The target is an archaeal DUF3194 domain-containing protein. Its binding site is a helical stretch with neighbouring loops, where a nonpolar patch lies between charged residues.

Target sequence: MDDLNLLLELSTLENVAEAWKIVGEWQFVIETNNGPRKVRIKVLMDENGRYMAYPDIYIDGYIPIHLYDSVEEAVKVTLALVIGNLMKKSNPVIKPYEDY

Starting minibinder, 94 residues: SKEEKERYDRNMFKAFQALGVLLGDPDISEEHAEEIAEFLFELAEEFPKELAEKVLRYLKDFYEWNEENMSELKKELVKRIMKKVEEVIEEKSQ

The binder's first helix covers target A80 and M87, its second reaches target H66 and K88, and the loop between them meets target E73 and K76. All structures and binding effects here are computed rather than measured. Each mutant is compared with the reference, the best design so far.

With D27F, predicted binding drops. Binder D27, in the loop, forms a salt bridge with target K76, whereas phenylalanine rests against target E72. The salt bridge from binder E42 to target K88 also disappears, and the new contacts apparently fail to make up for these losses.

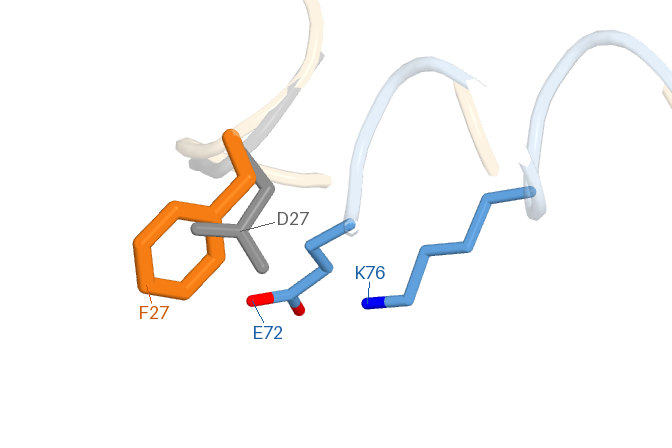
D27F, with the old side chain in gray, the new one in orange, and target E72 and K76 in blue. The close-ups each come from a single predicted structure, whose polar contacts are dashed; a bond that most other predictions lack is treated as absent in the text.

The L22E mutant is predicted to lose much of its affinity. Binder L22, in the first helix, lies against target K76. Glutamate could in principle pair with lysine, but the mutant has no reliable pose, perhaps because burying a charge here is too costly.

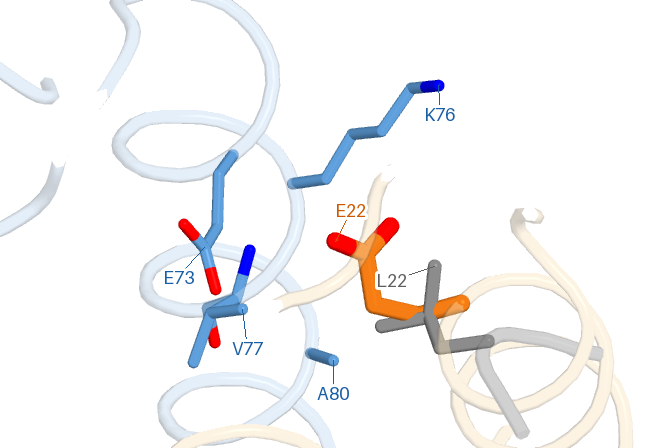
L22E laid onto the reference pose, with target E73, K76, V77 and A80.

D25E greatly weakens modelled binding. Binder D25 forms a salt bridge from the loop to target K76, and the mutant cannot be placed with confidence. Glutamate keeps the charge but adds a methylene group, which suggests that side-chain length matters here.

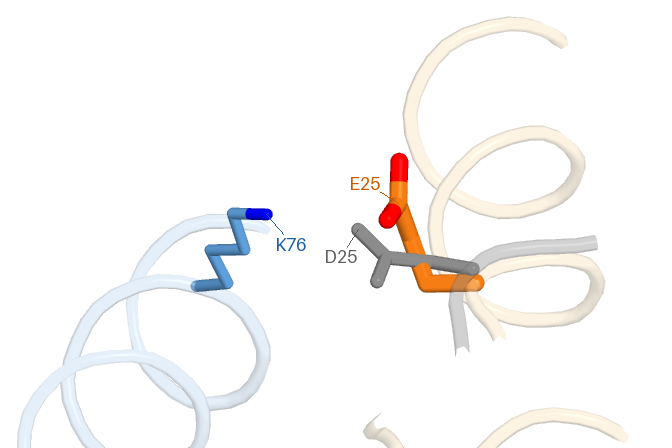
D25E beside target K76.

For E35I with F39W, the model expects binding to fall sharply. In the second helix, binder E35 hydrogen-bonds to target H66, while F39 covers target G84, N85 and K88. No dependable pose emerges, and the cause could be the lost polar group, the larger ring or both.

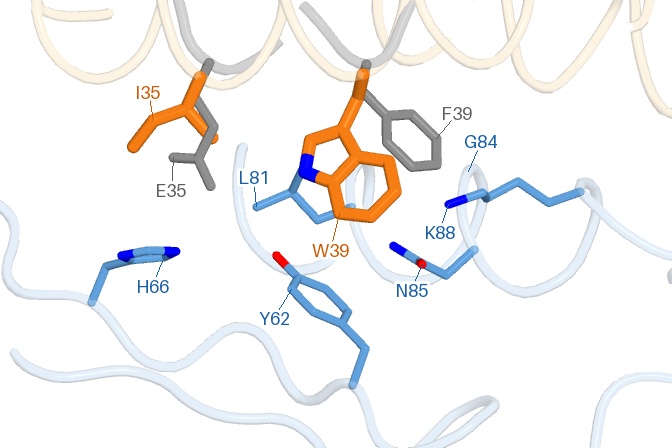
E35I and F39W with target H66, L81, G84, N85 and K88.

S29V appears in the model to impair binding severely. Binder S29, in the loop, hydrogen-bonds to target E73 through both backbone and side chain. Valine lacks the hydroxyl, a likely reason for the loss, although the mutant's pose is too uncertain to interpret.

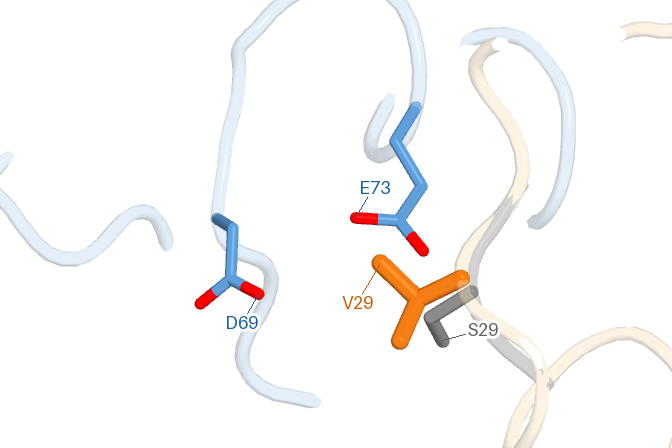
S29V near target D69 and E73.

The mutant carrying D25I and I28V is computed to bind far less tightly than the reference. It gives up the charge that pairs with target K76 and shortens a loop side chain nestled against target E73, K76 and V77. Its placement is unreliable, and the effects cannot be separated.

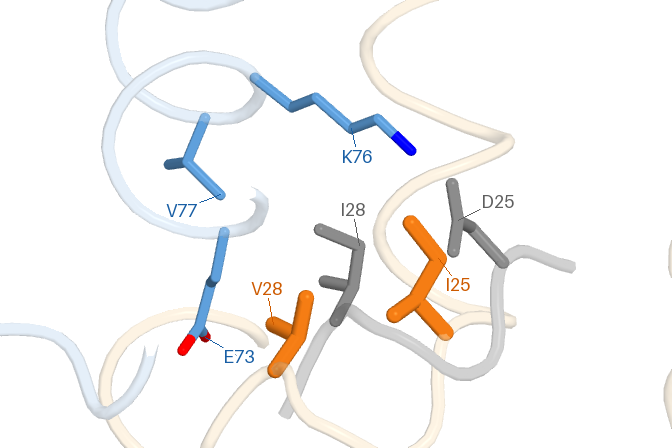
D25I and I28V with target E73, K76 and V77.

With R7K, predicted binding holds about steady. Binder R7, in the first helix, has no lasting target contact, and lysine only grazes target N33, so little seems to be at stake. The starting design remains the reference.

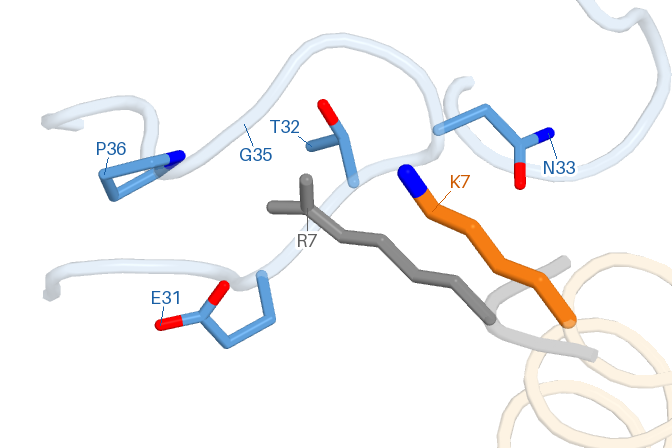
R7K near target E31, T32 and N33.

The Y8E mutant is predicted to gain affinity. Binder Y8, in the first helix, leans on target N33. Glutamate keeps that contact and hydrogen-bonds to target S90, suggesting that a flexible acceptor suits these polar loops. Binder N11 also gains a hydrogen bond to target N33, though binder E42 loses its salt bridge. Y8E is carried forward.

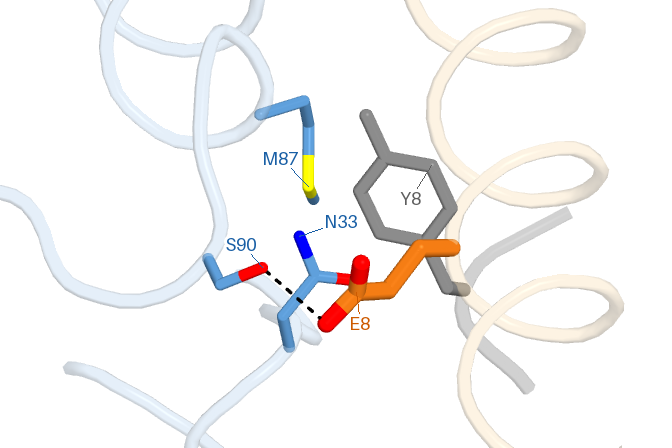
Y8E with target N33, M87 and S90.

M12Q weakens modelled binding. Binder M12, in the first helix, rests against target K88, while glutamine only brushes M87 and K88. Binder E8 also loses its hydrogen bond to target S90. A polar amide may be a poorer partner for lysine's hydrocarbon stem.

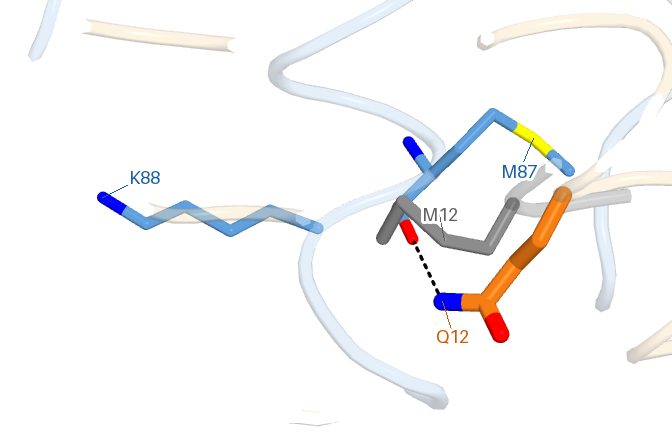
M12Q beside target M87 and K88.

For H32S, the model expects binding to rise. Binder H32, in the second helix, touches target Y68 and hydrogen-bonds to target E73 and the L67 backbone. Serine keeps only the bond to E73. Elsewhere, binder F39 gains contact with target L81, while binder D27 leaves target K76 and sits near the like-charged E72. These contacts do not readily explain the gain. H32S joins the reference.

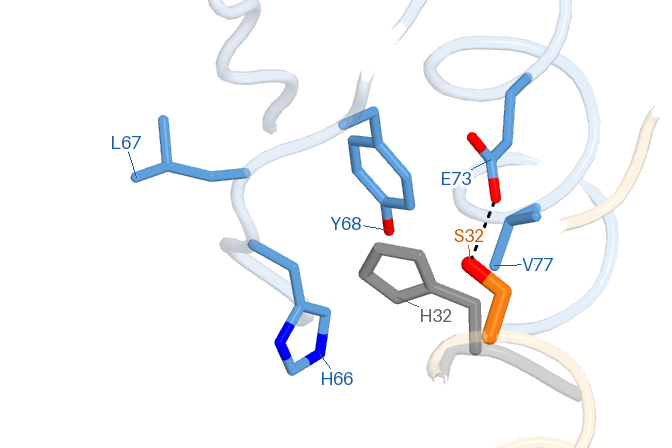
H32S with target L67, Y68 and E73.

D27V with L43F appears to improve computed binding. In the loop, valine lies against target E72 and E73, plausibly relieving the repulsion between aspartate and E72. In the second helix, phenylalanine takes over leucine's contact with target K88, offering a broader surface. Neither substitution is tested alone, so neither can claim the gain, and both are kept.

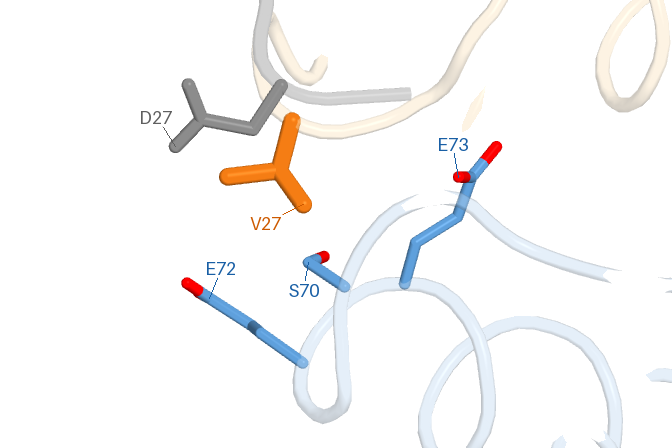
D27V with target S70, E72 and E73.

The I36V mutant is modelled to bind about as tightly as the reference. Both side chains at this second-helix position merely skim target V77, so the missing carbon probably contributes little. The reference is unchanged.

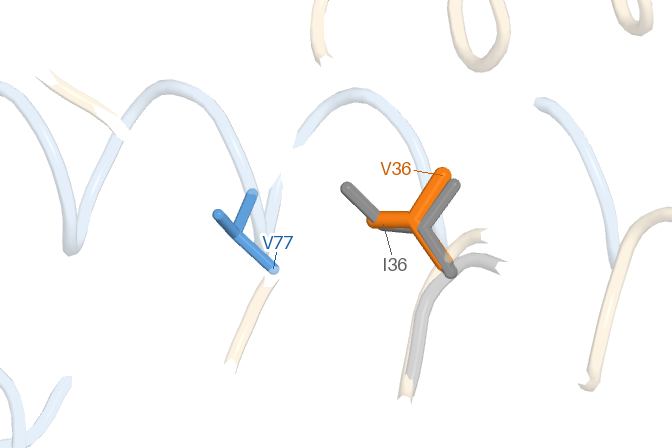
I36V beside target V77.

With binder substitutions W65E and L73E, predicted binding stays about level. These positions, in the third and fourth helices, make no persistent target contact before or after, which probably explains why the added charges are tolerated. Neither is kept.

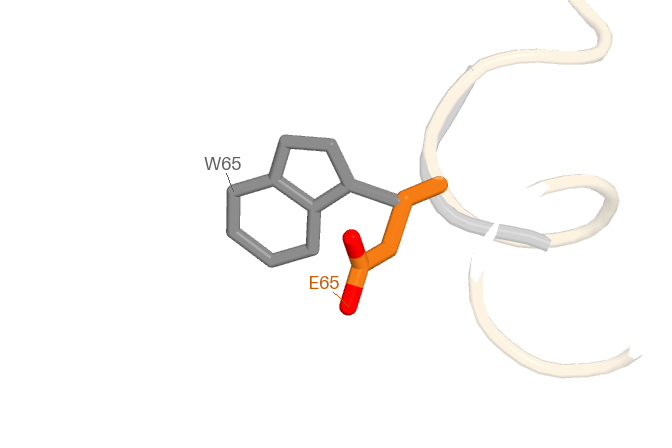
W65E, with no target residue close enough to be drawn.

The R7S mutant is expected to keep roughly the reference's affinity. Arginine and serine both make only glancing contact with target N33. As with the earlier lysine, binder position 7 seems indifferent to the change, and arginine stays.

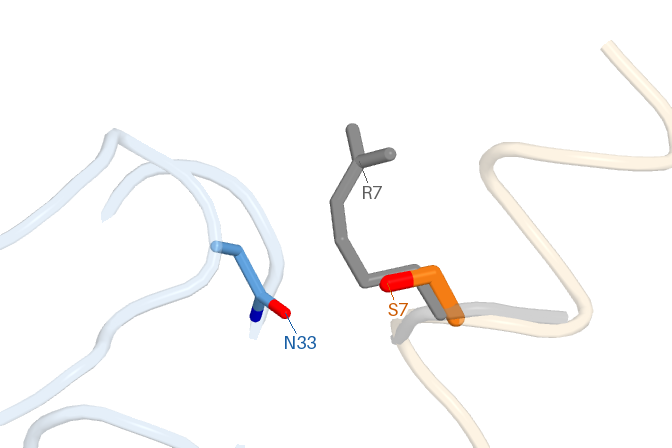
R7S near target N33.

L19A with L73E has little effect on modelled binding. Binder L19, in the first helix, covers target A80 and L81, whereas alanine hardly reaches A80. Binder position 73 still makes no steady contact. New contacts from binder L22 and I36 to target V77 may compensate for the smaller side chain. The pair is not adopted.

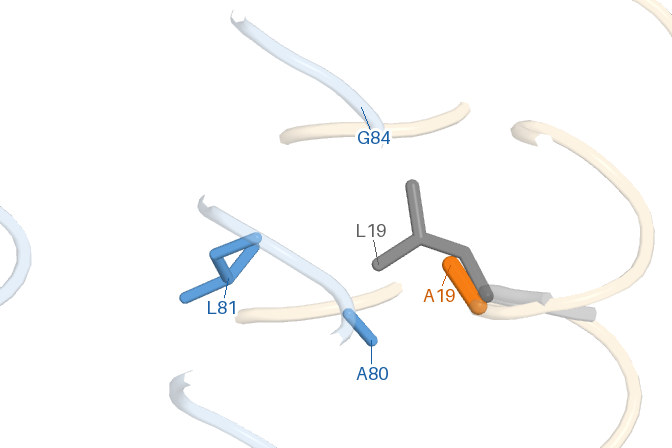
L19A with target A80, L81 and G84.

For M12W, the model expects binding to fall. In this reference, binder M12 only lightly touches target M87 and K88. Tryptophan presses against K88 and hydrogen-bonds to the M87 backbone, but binder E8 loses packing with target N33 and S90, and binder A15 with target I83. The bulky ring may make its contacts at its neighbours' expense.

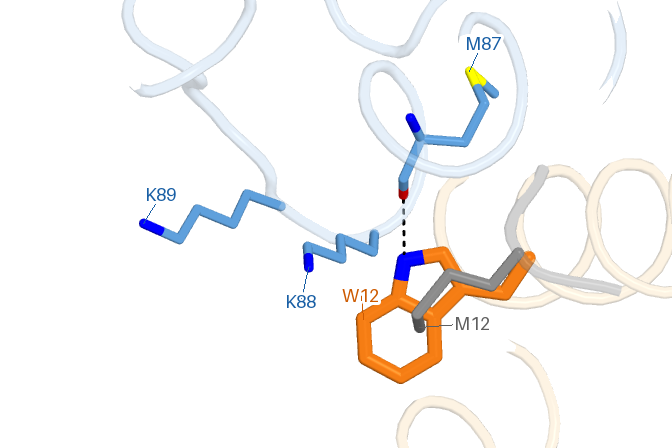
M12W with target M87, K88 and K89.

The best design overall carries Y8E, D27V, H32S and L43F. It is predicted to bind far better than the start, with a confidently modelled interface.

Final sequence: SKEEKEREDRNMFKAFQALGVLLGDPVISEESAEEIAEFLFEFAEEFPKELAEKVLRYLKDFYEWNEENMSELKKELVKRIMKKVEEVIEEKSQ

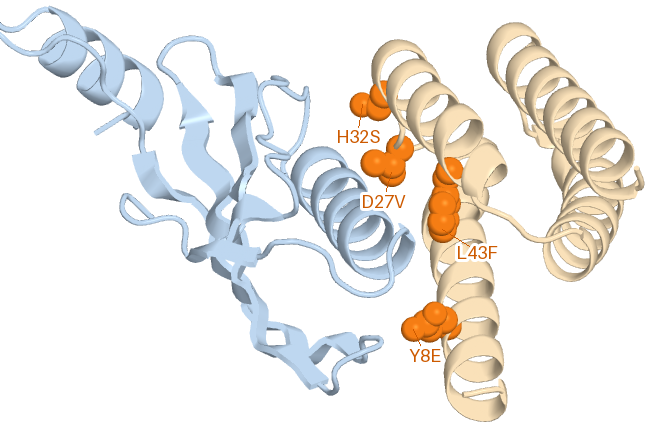
The final complex, with the target in pale blue, the binder in pale orange and the side chains that differ from the start as orange spheres.

The predictions favor a binder whose loop closely fits target E73 and K76. On the binder, this means a short acid at 25 to pair with K76, serines at 29 and 32 to hydrogen-bond with E73, and the nonpolar L22 and I28 alongside. Valine at 27 is favored in combination with phenylalanine at 43, which meets target K88.

Farther along the site, binder A15, A18, L19 and F39 cover the patch formed by target A80, L81, I83, G84 and M87, while the polar E8 and N11 reach target S90 and N33. Binder positions 7, 19, 36, 65 and 73 tolerate the substitutions tried. The predictions argue against glutamate at 22 or 25, valine at 29, glutamine or tryptophan at 12, and phenylalanine at 27 while the aspartate there still pairs with target K76. They also disfavor D25I with I28V, and E35I with F39W.